# Mutating a nanobody against a YdhG-like protein

The target was a YdhG-like domain-containing protein from Actinomycetes.

Target sequence: MGKPQTVDEYIGGFAGQGRELLEQVRALVLDAVPAASEAIKWGHPAWVHPSGTILFMVSGHTKHANVVFTPSTREAFDADLADFATGKGSVKLPYGRPVPGDLLRRMMAFRVREHEDDGVLWM

Starting nanobody, numbered sequentially along the chain: QLQLVESGGGLVQAGGSLRLSCTASGSYYIIGWFRQGPGKEREFVAVIYAEDGSTYYVDSVKGRFTISRDNAKNTLYLQMNSLKSEDTAVYYCAASKDFDLGHFDYWGKGTRVTVSS

In silico complex, binder last:
């Protein structure tokens, strides 16, 4: 099995602080968006709205994980994200640092609303 | 900035083969192919990660299409075998320099593939 096919398998490929961070993000999604389903997209965990659109994704790396939203969601939180390294839609979470749970919950809620209210798709 | 130039599109009979090329002018984290068929939304086809060469495909092309690179020429390829009419589309090369899954900033102008029966 070279490539993970489930989120369990993906996270199982990590150890230590990386695995702990990925487990925390997974638990946060389950609590914040219980209706989302888990999938693997492009080799990484994705959470999919019942409508079929990707809501968020996560990627694990050697010393950090990225939590990936739409560019519109990430931009809406520019001020709150001032102390984080960010990409187009992503927020970098260094291993060994506290997960910003309240911020991520607000971003997840925003992403769900933008999709449900305004029809914003992943791509 | 990063520029992507596709080539290799054309008319081909069902069951035939075609190879698309995309020359990149710089470095990237992830690069791949997307396509837009007549009256359809743009869809993911295949990607390859620069760091480790890992590849991912949409289910409908698995076993028929192969994505690959020639790093010396900084050129991406899509080998398309066993082509079907539903593969008719404009094919776009797209890349990102960041760890942003599915949010590609750099796009080519596209190359048209028409599969006739």
């Amino acid at each position: 099995m070279g490539k993970p096919q489930t989120v369990d398998e993906y996270i199982g490929g990590f150890a230590g602080q990386g695995r702990e961070l990925l487990e925390q993000v997974r638990a946060l999604v389950l609590d914040a968006v219980p209706a989302a389903s888990e999938a693997i997209k492009w080799g990484h965990p994705a959470w999919v709205h019942p409508s079929g659109t990707i809501l968020f994704m996560v990627s694990g790396h050697t010393k950090h994980a990225n939590v990936v939203f739409t560019p519109s969601t990430r931009e809406a939180f520019d001020a709150d994200l001032a102390d984080f390294a960010t990409g187009k839609g992503s927020v970098k979470l260094p291993y060994g640092r506290p997960v910003p749970g309240d911020l991520l919950r607000r971003m997840m809620a925003f992403r769900v609303r933008e999709h449900e209210d305004d029809g914003v798709l992943w791509m | 900035q990063l520029q992507l130039v596709e080539s290799g599109g054309g008319l081909v009979q069902a069951g035939g083969s075609l190879r698309l090329s995309c020359t990149a002018s710089g470095s990237y984290y992830i690069i791949g192919w997307f396509r837009q068929g007549p009256g359809k939304e743009r869809e993911f086809v295949a990607v390859i990660y620069a760091e480790d060469g890992s590849t991912y495909y949409v289910d409908s092309v698995k076993g028929r299409f192969t994505i690959s690179r020639d790093n010396a020429k900084n050129t991406l390829y899509l080998q398309m075998n066993s082509l079907k009419s539903e593969d008719t589309a404009v094919y776009y090369c797209a890349a990102s320099k960041d760890f942003d899954l599915g949010h590609f900033d750099y796009w080519g102008k596209g190359t048209r593939v028409t599969v006739s029966s």

Every structure and every effect on binding described here was predicted by computer, not measured.

1. The double mutation Y29H/V47I was predicted to strengthen binding, and this mutant became the template, the design on which further mutations were made. Binder Y29 had only grazed target H61, and the histidine replacing it made no steady contact. At position 47, valine had no steady partner, while isoleucine, one carbon larger, reached target W42. Elsewhere, binder Y49 settled against target H44, and binder D98 gained a backbone hydrogen bond to target N66 and contact with G87, although binder L101 lost target V68. Because the mutations came together, neither could be given the credit.

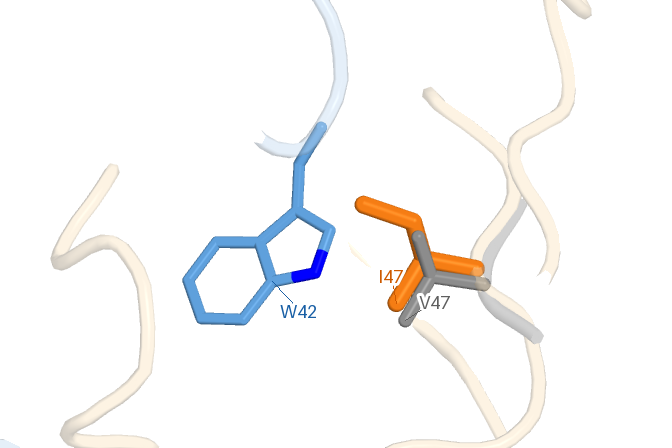
The V47I mutation beside target W42, with the old side chain in gray, the new one in orange and the target in blue. The close-ups each come from a single predicted structure, whose polar contacts are dashed; some don't hold up in repeat predictions, and the text doesn't count them.

2. With F99N, predicted affinity decreased, and the template was kept. The binder's phenylalanine had rested against target H44, S59 and H61, but asparagine retained only H61. Binder D98 also lost its contact with target G87, and binder H103 its hydrogen bond to the backbone of target W122. A small polar amide probably could not cover the surface that the aromatic ring had spanned.

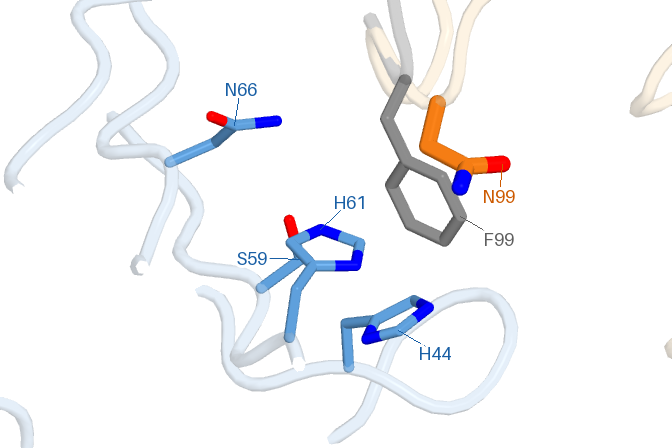
The F99N mutation with target H44, S59, H61 and N66.

3. F99Y left the modelled interaction about as strong as before and was not carried forward. Tyrosine preserved the ring and added a hydroxyl, yet of phenylalanine's target partners, H44, S59 and H61, it touched only H61. The backbone hydrogen bond from binder D98 to target N66 disappeared too. The contacts did not explain why these losses came at no apparent cost.

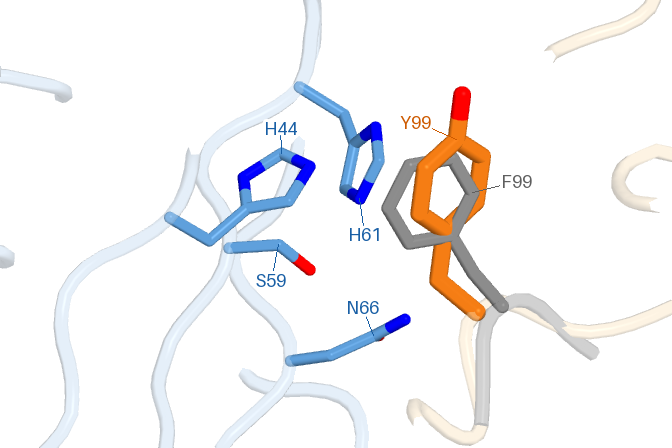
The F99Y mutation with target H44, S59, H61 and N66.

4. The F104L mutation was predicted to impair binding, so the template kept its phenylalanine. Both the old and new side chains merely brushed target K88, but the neighboring binder residue, H103, lost its own contact with that lysine. The effect may have been indirect, with the large ring helping to hold the binder loop in shape in a way that leucine could not.

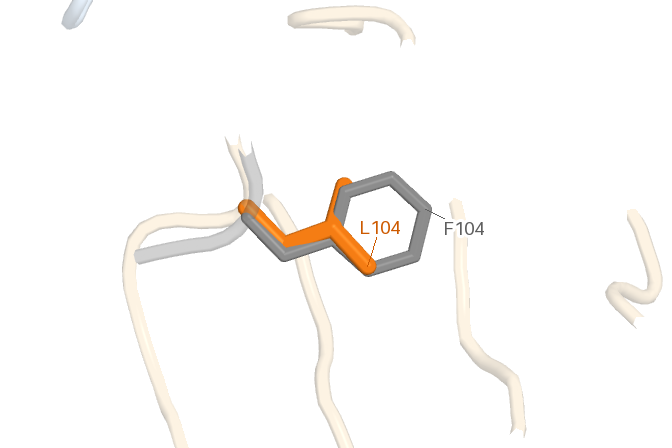
The F104L mutation, with no target residue near enough to be drawn.

5. Predicted affinity increased with Y49F, and this mutant became the template. The binder's tyrosine had lain against target H44 and formed hydrogen bonds to it and to the backbone of target W42. Phenylalanine gave up those bonds and pressed against both residues, while binder F99 gained a backbone hydrogen bond to target N66. A hydroxyl has to shed water to enter an interface, and its new bonds do not always repay that cost. Here, a plain ring against the two target residues seemed the better arrangement.

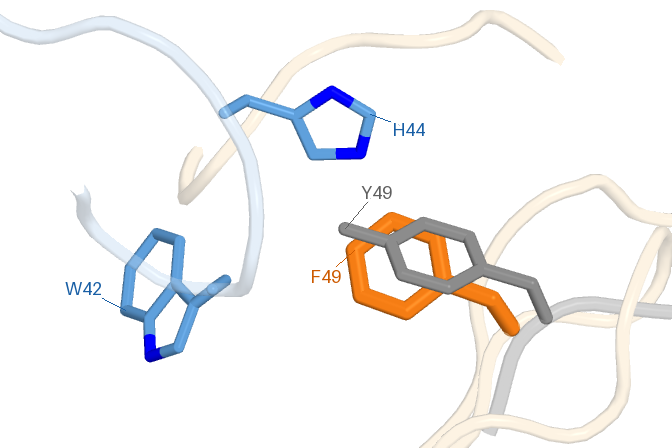
The Y49F mutation next to target W42 and H44.

6. H103M was predicted to destabilize the complex and was set aside. The binder's histidine had made hydrogen bonds to the backbones of target F69 and W122 while touching T70, P71, K88 and W122. Methionine stayed against target T70, P71 and W122 but lost K88 and the hydrogen bonds. Filling the space was apparently not enough at a site where the target's backbone offered polar partners for histidine's ring nitrogens.

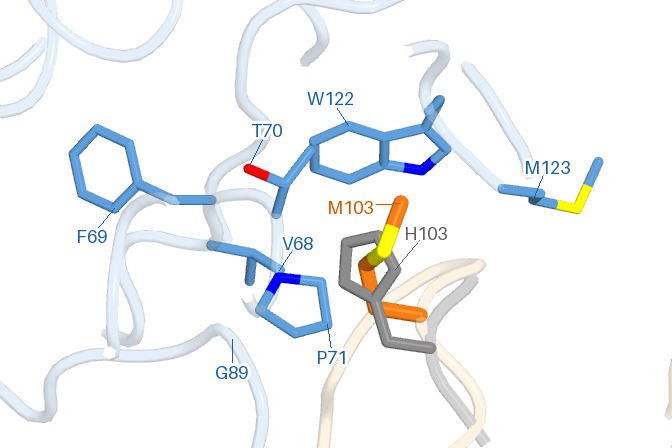
The H103M mutation among target residues including F69, T70, P71 and W122.

7. The modelled interaction got much weaker with F49W/D105Q, and neither mutation was kept. Binder F49 had contacted target W42 and H44, whereas tryptophan held only H44, and binder F99 came away from target H44 and S59. At position 105, glutamine lay against target K88 as aspartate had, but without a negative charge to complement the lysine. The bulky indole may have disturbed the packing around target H44, and the lost charge may also have mattered, but this mutant could not separate the two.

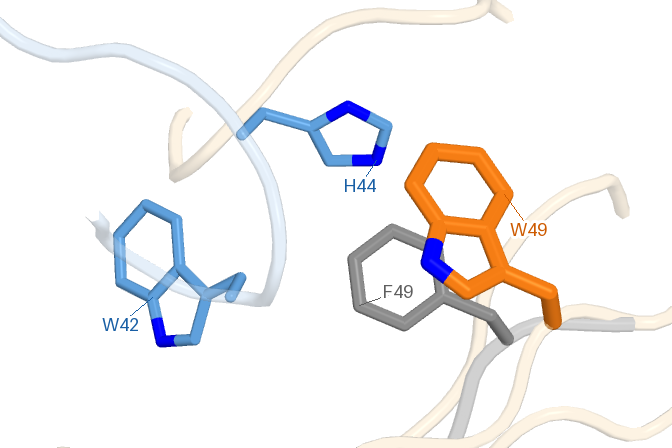
The F49W mutation next to target W42 and H44.

8. F99V was predicted to weaken binding, leaving the template unchanged. Valine lost the ring's contacts with target H44, S59 and H61, and the backbone hydrogen bond to target N66 gave way to a glancing touch. Binder D98 also lost target G87, and binder H103 and F104 lost interactions with target K88. A salt bridge formed between binder D105 and that lysine, but it evidently did not compensate. Like asparagine, valine was probably too short for this position.

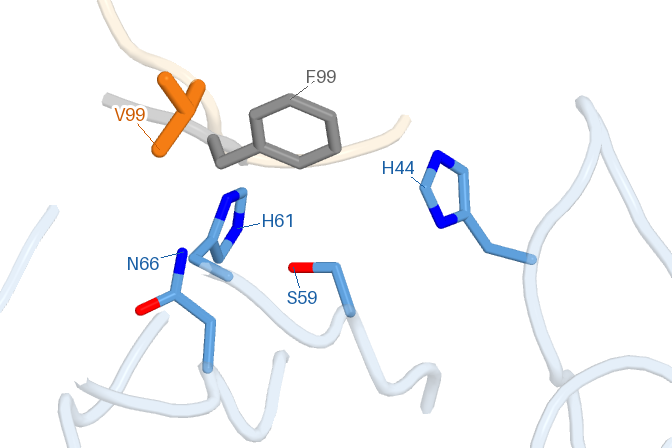
The F99V mutation with target H44, S59, H61 and N66.

9. With D100Y, predicted affinity decreased sharply, and the mutant was dropped. The binder's aspartate had nestled against target G87 and K88, forming hydrogen bonds to the backbones of K88, G89 and S90 and to the S90 side chain. A small carboxylate is well suited to gathering hydrogen bonds from such a loop. Tyrosine could not be placed reliably in the model, so its contacts were unknown, but losing this network was a likely cause.

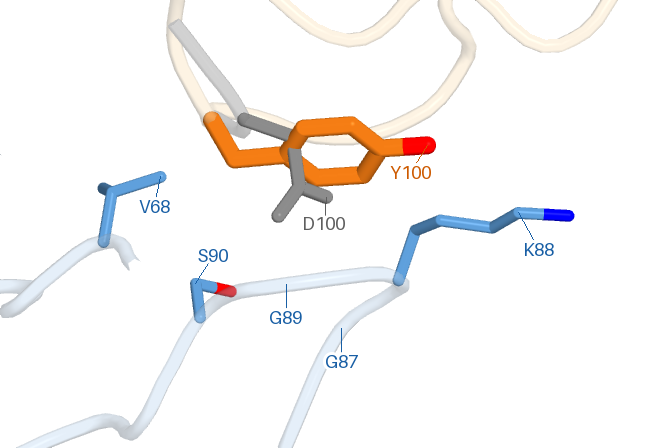
The D100Y mutation with target V68, G87, K88, G89 and S90.

10. G102W was predicted to destabilize the complex severely, so glycine stayed. Binder G102 had only skimmed target W42, W122 and M123, and tryptophan made fuller contact with all of them. At the same time, binder F49 lost target W42, and binder F99 lost target H44 and S59. The added bulk seemed to act as a wedge, gaining local contacts while displacing established ones.

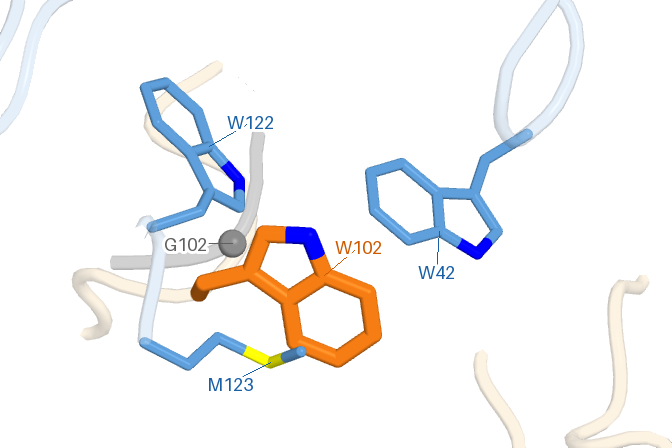
The G102W mutation with target W42, W122 and M123.

11. The F99T/D105E pair was predicted to impair binding greatly and was discarded. Threonine made a hydrogen bond to target N66 but gave up phenylalanine's contacts with H44, S59 and H61. Glutamate at binder position 105 kept both the charge and the contact with target K88. Binder D100 lost its hydrogen bond to the backbone of target S90, and binder D98 and H103 lost target G87 and K88, respectively. The result fit the earlier losses with small residues at 99, although the longer acid at 105 may have contributed.

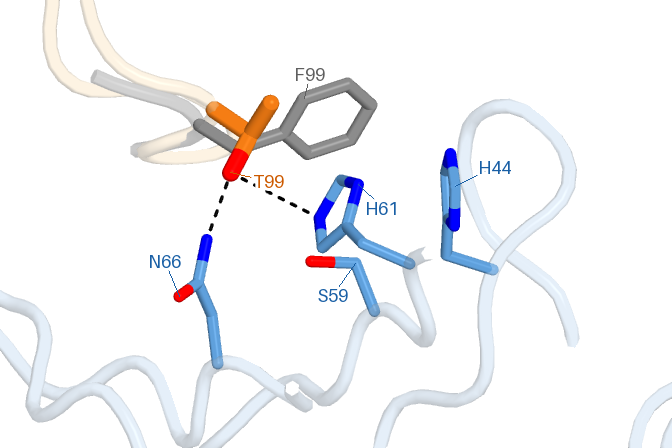
The F99T mutation with target H44, S59, H61 and N66.

12. G102V made the modelled interaction far weaker, and the template again stood. Where glycine had lightly touched target W42, W122 and M123, valine leaned on W42 alone. Binder F49 lost its contact with target W42, and binder L101 and H103 both lost their hydrogen bonds to target W122. Together with the tryptophan mutant, this suggested that position 102 had little room for a side chain, or that the loop needed a backbone shape most accessible to glycine.

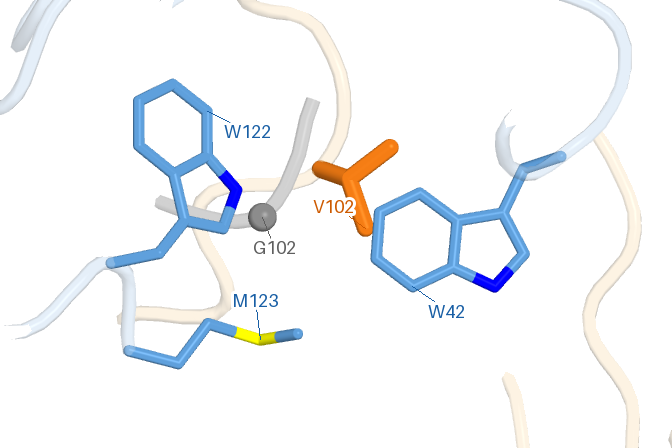
The G102V mutation with target W42, W122 and M123.

13. Predicted affinity decreased steeply with D100H, which was not kept. Histidine still touched target K88 but made none of aspartate's hydrogen bonds to K88, G89 and S90. The hydrogen bonds from binder H103 to target W122 and from binder F104 to target K88 also went, and a new salt bridge between binder D105 and target K88 again failed to make up the difference. Both replacements at 100 pointed to a need for aspartate's compact shape, its charge, or both.

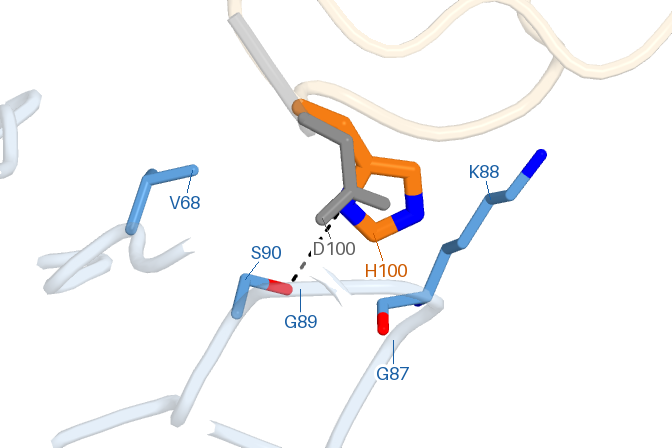
The D100H mutation with target V68, G87, K88, G89 and S90.

14. F99Y, now made on the template carrying F49, was predicted to improve binding, and the mutant became the new template. Tyrosine kept the contacts with target H44, S59 and H61 and added a hydrogen bond to H44, although the backbone bond to target N66 was lost. The same mutation had been neutral in mutant 3, which differed only in having tyrosine at 49. Since binder Y49 had itself formed a hydrogen bond to target H44, removing its hydroxyl may have freed that histidine to pair with binder Y99.

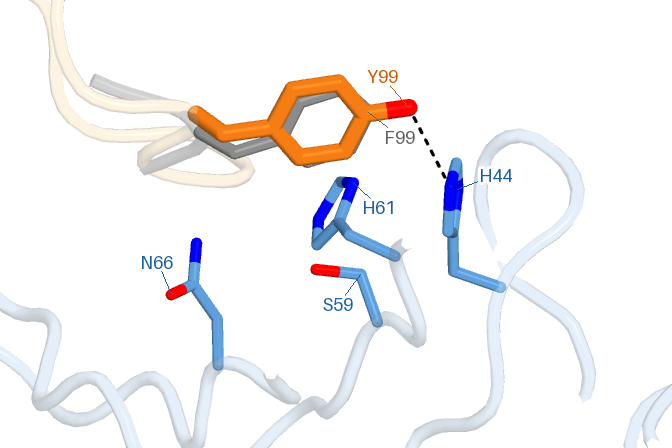
The F99Y mutation with target H44, S59, H61 and N66.

15. The reversion I47V was predicted to stabilize the complex and was carried into the template. Valine touched target W42 just as isoleucine had, something it had not done steadily in the starting nanobody. Binder F104 gained contact with the same tryptophan, while binder L101 lost it. With positions 49 and 99 changed, the smaller side chain may have let the binder settle differently around target W42.

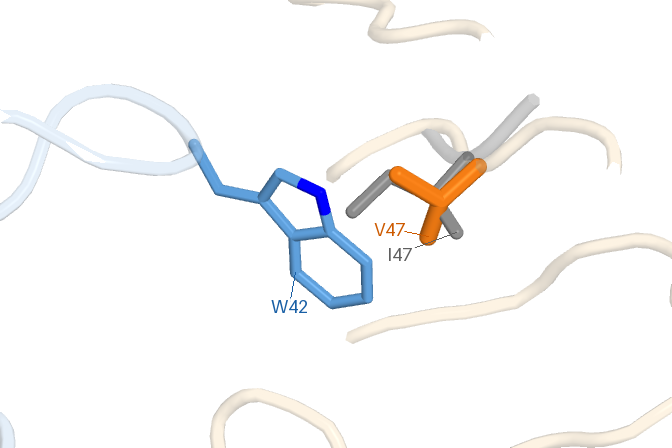
The I47V mutation beside target W42.

16. F49E was predicted to weaken binding greatly, and phenylalanine was retained. Glutamate formed a hydrogen bond to target H44 but lost the ring's packing against W42 and H44. Binder L101 regained target W42, while binder H103 lost its hydrogen bond to the backbone of target W122. A charged group was probably costly to bury here, and its hydrogen bond seemed a poor substitute for an aromatic face.

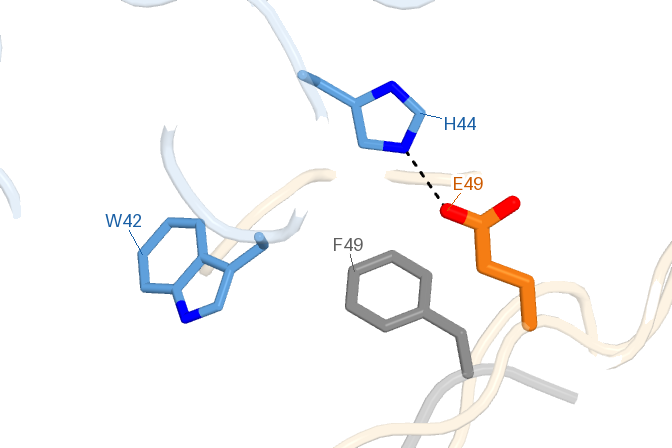
The F49E mutation next to target W42 and H44.

The best design overall was mutant 15, which differed from the start by Y29H/Y49F/F99Y. Its interface was modelled with confidence, and it was predicted to bind far more strongly than the starting nanobody.

Final sequence: QLQLVESGGGLVQAGGSLRLSCTASGSYHIIGWFRQGPGKEREFVAVIFAEDGSTYYVDSVKGRFTISRDNAKNTLYLQMNSLKSEDTAVYYCAASKDYDLGHFDYWGKGTRVTVSS

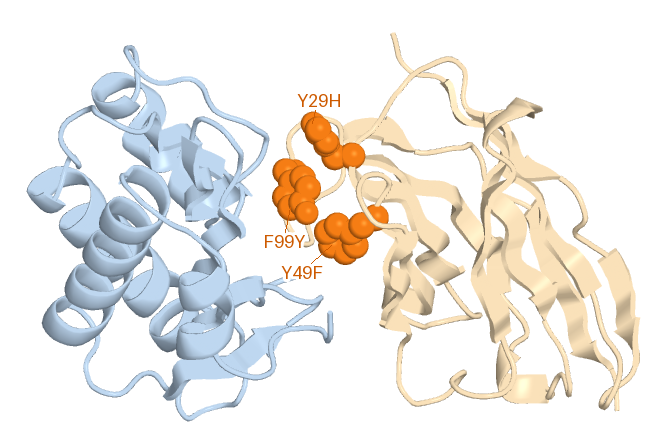
The whole final complex, with the target in pale blue, the binder in pale orange and the side chains that differ from the start as orange spheres.

Against this target, the predictions favored close, largely aromatic packing around target W42 and H44. Binder F44, V47, F49, Y56 and F104 gathered around the tryptophan, and binder L101 lay against target H44, M57 and V68. Phenylalanine was the best residue tried at binder position 49. With it in place, tyrosine was preferred at 99, where it covered target H44, S59 and H61 and supplied a hydrogen bond. In that setting, valine suited position 47 better than isoleucine. The contribution of binder H29 was never isolated.

The predictions also favored keeping the binder's polar anchors: aspartate at 100 for target G87 through S90, and histidine at 103 for the backbones of target F69 and W122. Glycine at 102 and phenylalanine at 104 appeared to support that arrangement. The changes to avoid, by these predictions, were a negative charge at 49, small side chains at 99, rings at 100, added bulk at 102, loss of hydrogen bonding at 103 and loss of the ring at 104. Tryptophan at 49 and replacements for binder D105 remained suspect, having appeared only in double mutants predicted to bind much more weakly.